# Binder mutations at the surface of HPr

The target is the phosphocarrier protein HPr.

Target sequence: MVERTVQVASSKGLHARPASLFSQAAAKSGQKVLVAKGAATPVNAASILGIISLGIEHGDELTVTVEGDNEQAVLEELAEFLTTDHDA

Starting binder, a 64-residue minibinder: SEFNFDAFSEEERRLLQLILERYEQSEDPHMRAMIIDALAILAEQATDPGRRRVFEEIYDRLTA

This is the structural model for those sequences.
């Protein structure tokens, strides 16, 4: 299990389009991926409802947790997604 | 009066409740717009009619 806290770069937050892309990447990773905003209860990153329920805005700090045989590479990929401004 | 959640898991029902609470408690128009847009896309992407109906009904309630 690995985890990392990142700040969300998308200038309009993790709205439906980047949220859908992020949740699809988490689901396709074959790894167990959790996301938490602050002290909130972690959600399954493969669940688009989970991601939307967090109300993720630009500059929010998210903790991504990945567990599995490819956990480090998947963590790096997902962290890079969150730190890229998809609204530019 | 209540939505028909037969097509949703217990966890998904909880998440939808959290989404509605966030919408109702937020005074930020951007956050409210993000939630409205998300519901519209969820309804458009839903393949199950029961799920689509719920997303559409919530959308209609929030935009009424």
């Amino acid at each position: 299990m690995v985890e990392r806290t990142v700040q969300v770069a998308s200038s309009k937050g993790l709205h439906a389009r980047p949220a859908s892309l992020f949740s699809q990447a988490a689901a396709k990773s074959g790894q167990k991926v959790l996301v938490a905003k602050g002290a909130a209860t972690p959600v399954n990153a493969a669940s688009i409802l989970g991601i939307i329920s967090l109300g993720i805005e630009h500059g929010d700090e998210l903790t991504v947790t990945v567990e599995g045989d490819n956990e480090q590479a998947v963590l790096e990929e997902l962290a890079e997604f969150l730190t890229t401004d998809h609204d530019a | 009066s209540e939505f028909n959640f037969d097509a949703f898991s217990e966890e998904e029902r909880r998440l939808l409740q959290l989404i509605l609470e966030r919408y109702e408690q937020s005074e930020d128009p951007h956050m409210r717009a993000m939630i409205i847009d998300a519901l519209a896309i969820l309804a458009e992407q839903a393949t199950d009619p029961g799920r689509r109906r719920v997303f559409e009904e919530i959308y209609d309630r929030l935009t009424a």

Every structure and every binding effect described here is a computed prediction, not a laboratory measurement.

## L15I/L42A/R51Y

The first round combines the binder mutations L15I, L42A and R51Y, and computed binding goes down sharply. In the starting design, L15 on helix 1 lies against the target's L49 and G50, while L42 on helix 2 rests on I48 and I52. R51, on helix 3, has no steady contact. The model finds no reliable placement for the variant, so its new contacts cannot be read. A likely contributor is L42A, since alanine is too small to fill leucine's place between two isoleucines. The starting design remains the running best.

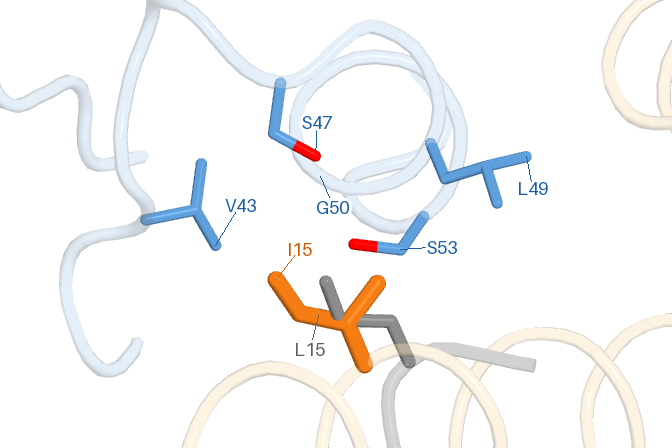
Close-up of L15I with the target's V43, S47, L49, G50 and S53; the old side chain is gray, the new one orange and the target's residues blue. Each close-up shows one of several predicted models, with close polar atoms joined by dashes; the description keeps to bonds found in a majority of the models.

## F8L/E12Q/R22E

With F8L, E12Q and R22E introduced together, the variant ranks far worse than the running best. F8 sits in a loop without steady contact, and E12 on helix 1 lies along the target's L49. R22, also on helix 1, does more: its side chain hydrogen-bonds to the backbone of S53 and L54 and covers G55, although its positive charge is close to that of K37. R22E would replace this repulsion with attraction, yet the predicted complex is lost. One inference is that arginine's hydrogen bonds matter more than the charge clash, but the round does not isolate R22E. The starting design stays in place.

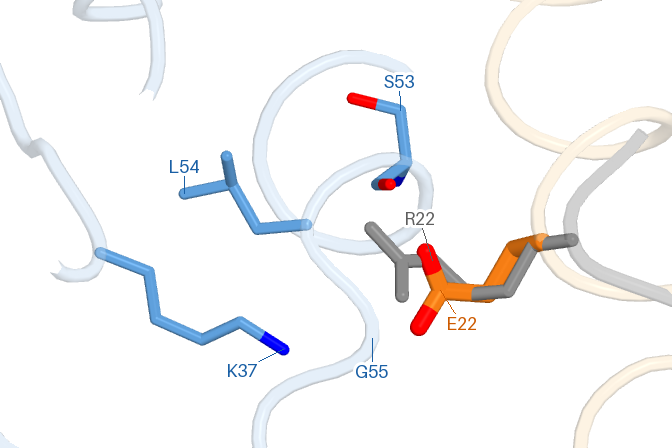
Close-up of R22E, laid onto the earlier design's pose, with the target's K37, S53, L54 and G55.

## L16F/L18Y/A38V

L16F, L18Y and A38V form the next set, whose predicted effect is strongly negative. L16 on helix 1 contacts the target's L49, L18 only brushes S53, and A38 on helix 2 sits against I52. All three mutations add bulk, and the variant cannot be docked with any certainty. Crowding is a plausible reason, though nothing shows which of the larger side chains is at fault. The running best is still the starting design.

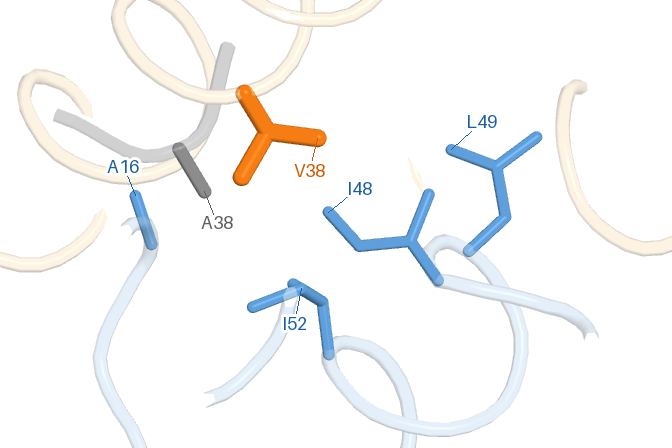
Close-up of A38V with the target's A16, I48, L49 and I52.

## N4D/L15V/R51Q

The mutations N4D, L15V and R51Q are computed to be clearly unfavorable as a set, by a large margin. N4, in a loop, and R51, on helix 3, have no steady contact with the target. L15 does, against L49 and G50, so L15V is the only one of the three to alter an existing contact. Valine is shorter than leucine and may cover those residues less well, but without a dependable pose this remains a guess. Nothing is carried forward.

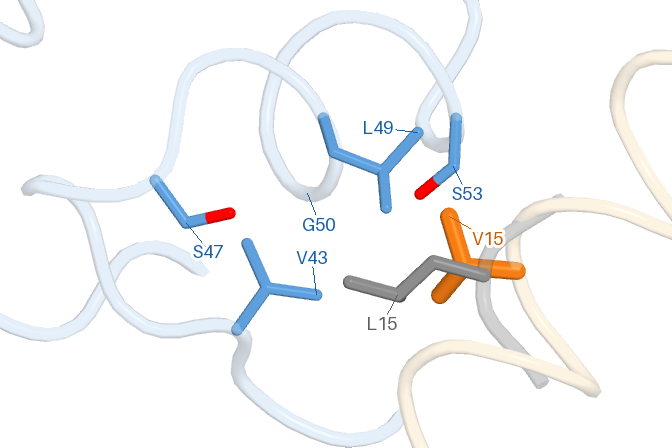
Close-up of L15V with the target's V43, S47, L49, G50 and S53.

## F8S/R22S/M34I

By the score, the combination of F8S, R22S and M34I is far inferior to the running best. F8 has no steady partner here. R22 holds the backbone of the target's S53 and L54, and M34 on helix 2 rests on H15. Serine removes the positive charge near K37, but it is also much too short to replace arginine's reach. That loss may explain part of the result, although M34I changes a contact too and the variant's position is unresolved. The starting design is kept.

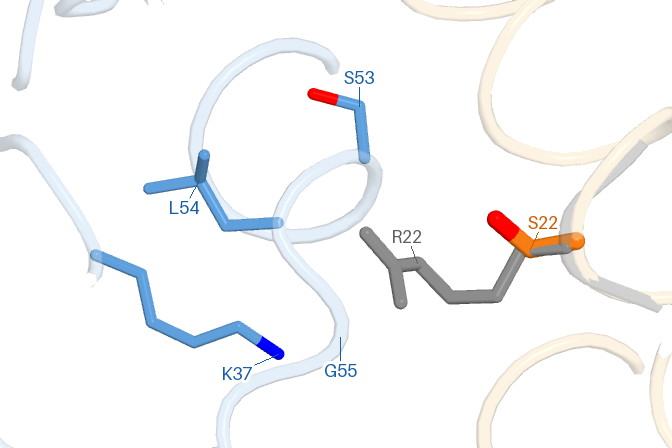
Close-up of R22S, laid onto the earlier design's pose, with the target's K37, S53, L54 and G55.

## I19V/M31H/A38M

I19V, M31H and A38M are tried together, and the variant ranks far worse. I19 on helix 1 touches the target's I52 and S53; M31 on helix 2 covers G55 and E57; A38, further along helix 2, meets I52. Valine trims the first contact, histidine replaces a flexible apolar chain with a polar ring, and methionine enlarges a small residue. The added bulk at position 38 may be hard to accommodate, but the prediction gives no firm pose against which to check this. The running best does not change.

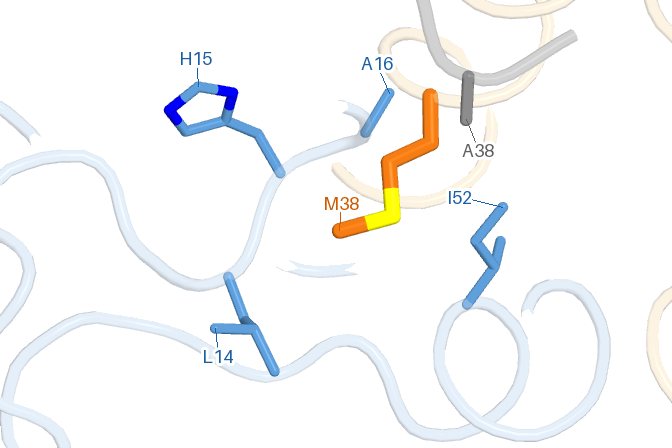
Close-up of A38M with the target's L14, H15, A16 and I52.

## L15N

A single mutation, L15N, comes next, and computed binding goes up. Asparagine on helix 1 touches the same target residues as leucine did, L49 and G50, so the listed contacts do not explain the gain. An inference from polarity is that an amide is more at ease than a greasy chain if this spot is partly open to water. Because the mutation stands alone, the predicted improvement belongs to it. L15N is carried forward into the new running best.

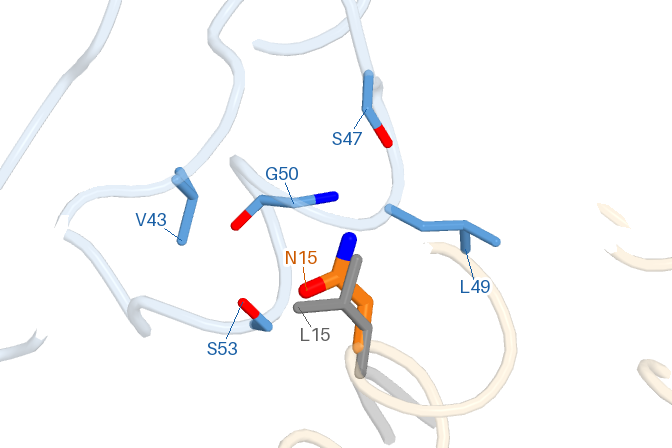
Close-up of L15N with the target's V43, S47, L49, G50 and S53.

## R22K/A38K/F55L

Added to the L15N design, R22K, A38K and F55L have a strongly negative predicted effect. R22 hydrogen-bonds to the backbone of the target's S53 and L54 and touches L54 and G55. A38 lies against I52, and F55 on helix 3 against L49. R22K keeps the positive charge, F55L gives up an aromatic ring, and A38K brings a long charged chain to an apolar neighbor. This last change looks costly on polarity grounds, but with no trustworthy pose the blame cannot be divided. The L15N design remains the running best.

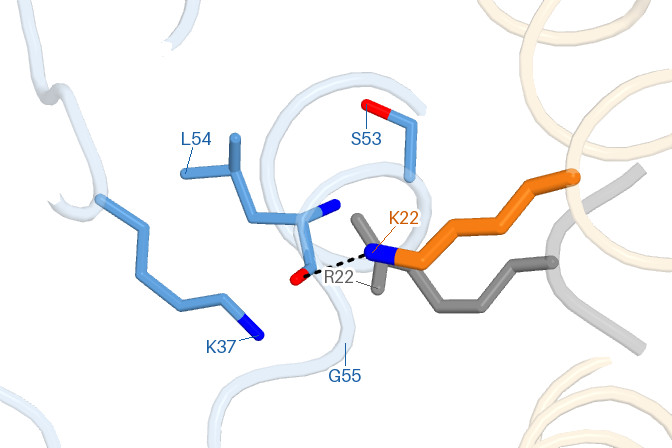
Close-up of R22K with the target's K37, S53, L54 and G55.

## L20I/A38G/I41F

The set L20I, A38G and I41F ranks better than the L15N design. On helix 2, I41 touches only the target's A16, whereas F41 reaches A16, S20 and I48. G38 now merely grazes A16 and I52, and L20I on helix 1 has no steady contact before or after. Elsewhere L42 gains contact with I52, while R22 no longer covers G55. The broad aromatic ring of F41 probably helps, perhaps with glycine leaving it space, but the three mutations are not separated. All of them join L15N in the running best.

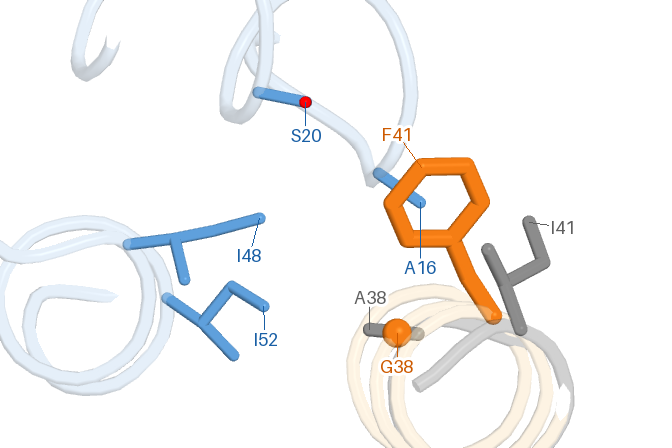
Close-up of I41F and A38G with the target's A16, S20, I48 and I52.

## L18I/R22A/F41Y

L18I, R22A and F41Y together are computed to be highly unfavorable. Y41 keeps F41's contacts with the target's A16, S20 and I48 and even adds a hydrogen bond to S20, while I18 sits more firmly on S53 than L18 did. A22, however, has no steady contact: the hydrogen bonds to the backbone of S53 and L54 are gone. The binder's E11 also loses its hydrogen bond to N44, and M31 its contact with E57. The loss of arginine's bonds is the most plausible reason, though not an isolated one. The previous design stands.

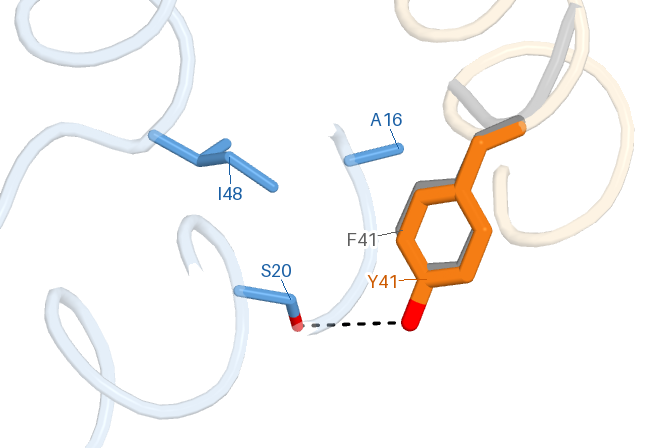
Close-up of F41Y with the target's A16, S20 and I48.

## L16A/I35L/Q45E

For L16A, I35L and Q45E, the predicted effect is positive. A16 on the binder's helix 1 now just skims the target's L49, which L16 had covered. L35 on helix 2 lightly meets I52 and G55, and E45 has no steady contact, like Q45 before it. Around them, F8 reaches L49, and N15 and L18 settle against S53. In exchange, E11 loses a hydrogen bond to N44, I19 its contact with I52, and H30 a hydrogen bond to the backbone of K12. The smaller alanine may give neighboring side chains room to approach, but credit belongs to the set. All three mutations are carried forward.

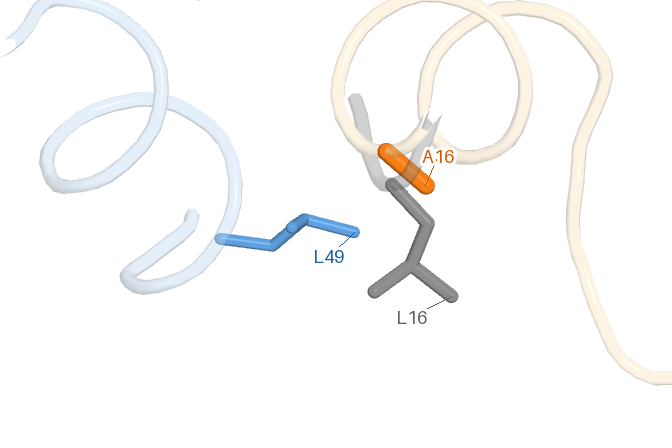
Close-up of L16A with the target's L49.

## Q17E

Q17E, tested alone, leaves computed binding essentially unchanged. Position 17 is on helix 1 but has no steady contact with the target, either as glutamine or as glutamate. A new negative charge with no partner nearby would be expected to matter little, which fits the result. The mutation is not adopted.

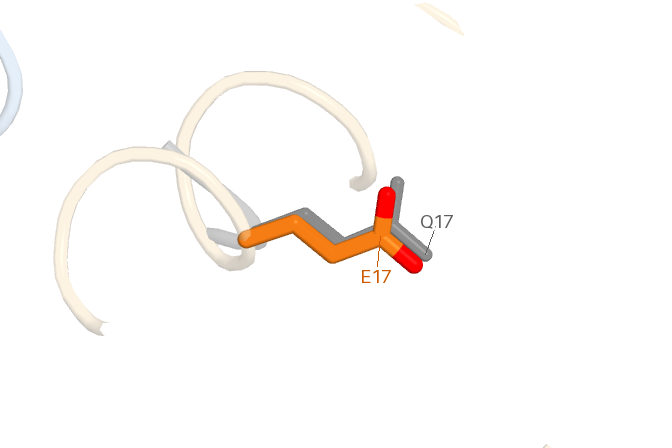
Close-up of Q17E, with no target residue close enough to be drawn.

## N4D/D28S/R51Q

The variant with N4D, D28S and R51Q ranks level with the running best. D28, in the loop between helices 1 and 2, places its negative charge near that of the target's E57; S28 removes the repulsion and only skims E57. H30 gains a hydrogen bond to the backbone of K12, but F8 loses L49. Positions 4 and 51 stay out of contact. The relief at D28 may be too small, or too well offset, to show. The earlier design is retained.

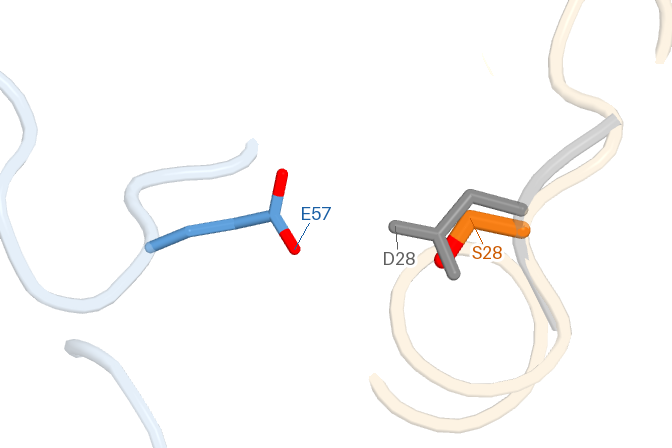
Close-up of D28S with the target's E57.

## E11F/I19K/M34I

E11F, I19K and M34I together make the design far inferior by the score. On helix 1, the side chain of E11 hydrogen-bonds to the backbone of the target's N44, and I19 rests on S53. M34, on helix 2, spans H15, G55 and I56. Phenylalanine cannot make glutamate's hydrogen bond through its side chain, so E11F may contribute, but the model offers no credible arrangement in which to judge any of the three. The running best is unchanged.

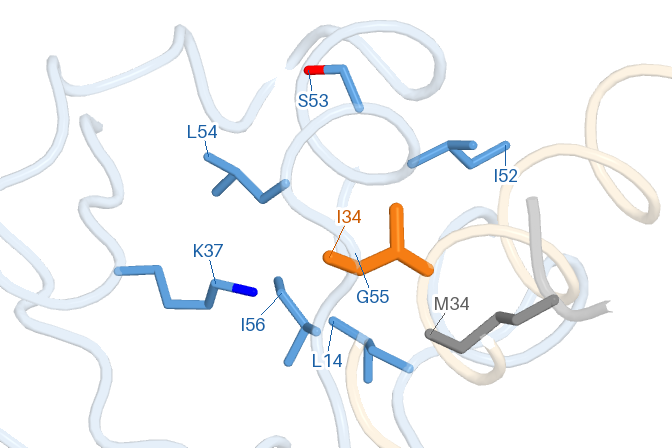
Close-up of M34I, laid onto the earlier design's pose, with the target's L14, K37, I52, S53, L54, G55 and I56.

## M31R

On its own, M31R ranks worse than the running best. M31 on helix 2 covers the target's G55 and E57. R31 keeps contact with E57 and forms a salt bridge with it, as opposite charges should, but no longer covers G55. R22 also loses its hydrogen bond to the backbone of L54, and L42 its contact with I48. The new charge pair apparently does not repay these losses. Methionine stays at position 31.

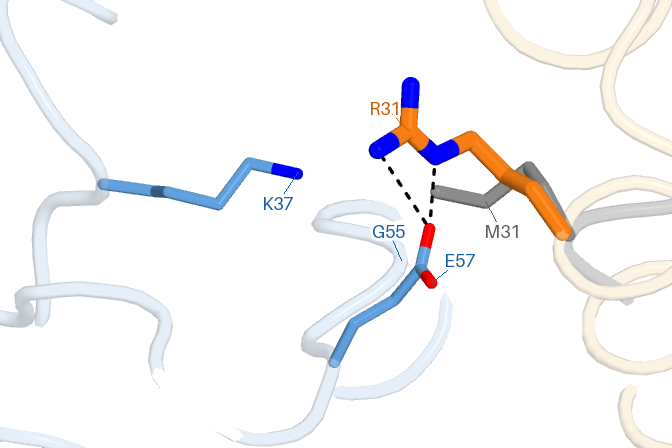
Close-up of M31R with the target's K37, G55 and E57.

## M34I/L42V/F55I

M34I, L42V and F55I bring computed binding down. I34 leaves the target's H15, G55 and I56 for E57; V42 keeps I48 and L49 but loses I52; I55 has no steady contact, where F55 had met L49. F8 also leaves L49, and N15 and L18 leave S53. There are gains, as E11 hydrogen-bonds to N44 and rests on it, and N15 hydrogen-bonds to S47. Reduced apolar coverage is a reasonable explanation, shared among the three mutations. None is kept.

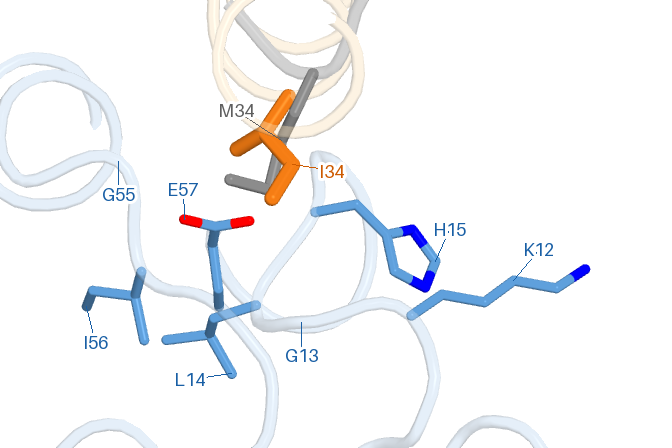
Close-up of M34I with the target's K12, G13, L14, H15, G55, I56 and E57.

## M34K/L35Y/L42F

M34K, L35Y and L42F have a strongly negative predicted effect. Y35 lies against the target's I52, and F42 reaches A16, S20, I48 and I52 but gives up L49. K34 is left with faint contacts to K12, I56 and E57. I19 gains I52 and F55 gains I48, while R22 loses L54 and F41 loses I48; D28 also moves away from E57's like charge. Lysine's charge is probably a poor substitute for methionine beside I56, but the cause is not isolated. The running best holds.

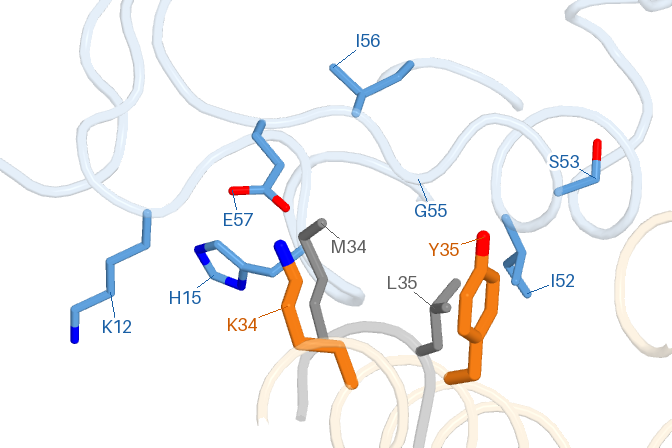
Close-up of M34K and L35Y with the target's K12, H15, I52, S53, G55, I56 and E57.

## A16V/R22W/M34W

The mutations A16V, R22W and M34W are computed to be very unfavorable together. V16 regains the target's L49, and W34 extends over L14, H15, I52 and G55, though not I56. W22 touches L54 and G55 but has none of R22's hydrogen bonds to the backbone of S53 and L54. Larger contacts therefore do not rescue the design, and the missing bonds are a likely, unproven reason. The earlier side chains remain.

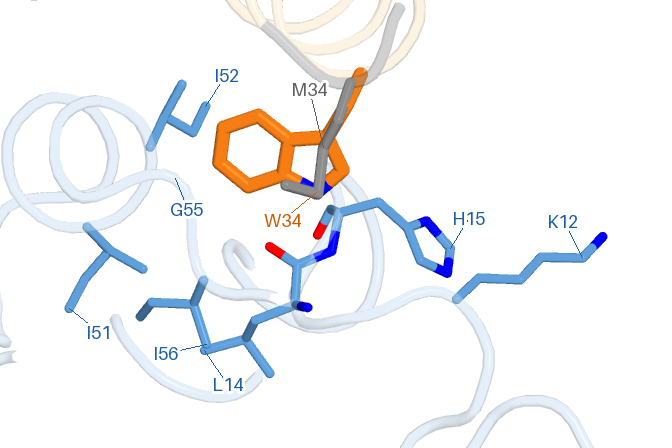
Close-up of M34W with the target's K12, L14, H15, I51, I52, G55 and I56.

## L42I

L42I, made alone, neither raises nor lowers the ranking appreciably. I42 stays on the target's I48 and L49 but leaves I52, which I19 now touches instead. H30 gains contact with K12 and a hydrogen bond to its backbone, while F8 loses L49. Isoleucine is as apolar as leucine and similar in size, which fits the even result. The mutation is not carried forward.

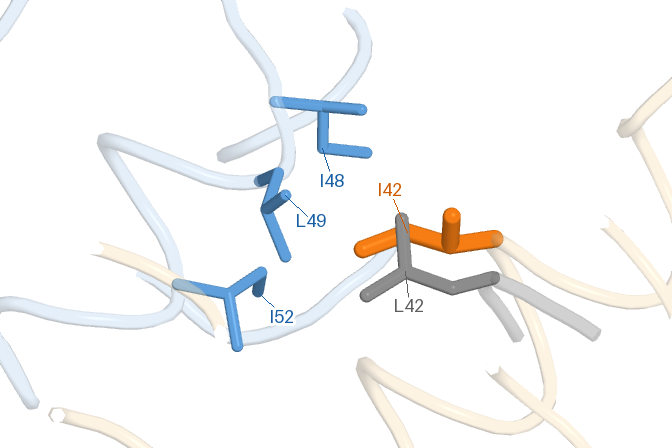
Close-up of L42I with the target's I48, L49 and I52.

## The best design

The overall best is the design completed by L16A/I35L/Q45E. Relative to the start it carries L15N, L16A, L20I, I35L, A38G, I41F and Q45E, and it is computed to be far superior to the starting binder.

Final binder sequence: SEFNFDAFSEEERRNAQLIIERYEQSEDPHMRAMLIDGLAFLAEEATDPGRRRVFEEIYDRLTA

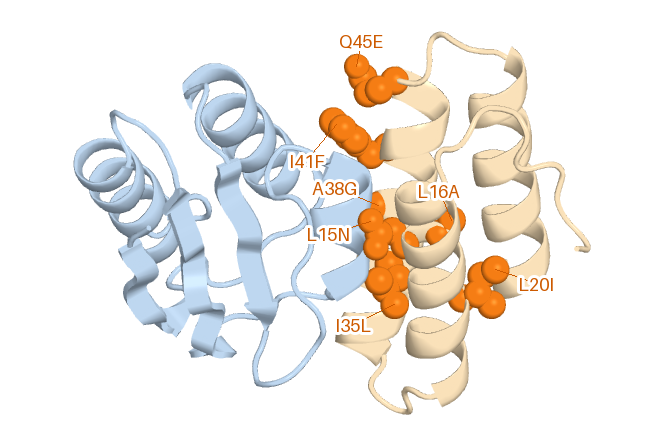
The whole final complex, with the target in pale blue, the binder in pale orange and the side chains that differ from the start as orange spheres.

## What this target wants from a binder

The predictions favor a mostly apolar face on the binder's helices 1 and 2, set against the target's A16, I48, L49 and I52 and fastened at its edges by a few polar contacts.

Position 15 has the clearest lesson: asparagine alone improves on leucine, while isoleucine and valine appear only in failed sets. Position 22 favors arginine, whose side chain hydrogen-bonds to the backbone of S53 and L54. Glutamate, serine, lysine, alanine and tryptophan all sit in sets that rank far worse, so the pattern is consistent, though never isolated.

On helix 2, phenylalanine at 41 suits the patch formed by A16, S20 and I48, and a small residue at 38 seems wise beside it: glycine belongs to an improved set, whereas valine, methionine and lysine belong to failed ones. Position 42 needs an apolar chain, with leucine and isoleucine about equal. Methionine is the safest choice at 31, where arginine alone does worse despite its salt bridge, and at 34, where isoleucine, lysine and tryptophan occur only in losing sets. Phenylalanine at 55 is also worth keeping for its contact with L49, with less certainty.

At position 16, alanine belongs to an improved set, so covering L49 from there is not essential. Position 17 tolerates glutamate, and changes at 4, 28 and 51 together cost nothing noticeable in the final background.

What to avoid, on these predictions, is giving up R22's hydrogen bonds, adding bulk at 38, or trading M31 for a charge. More contact is not a reliable guide by itself: some variants touch more of the target and still rank far worse.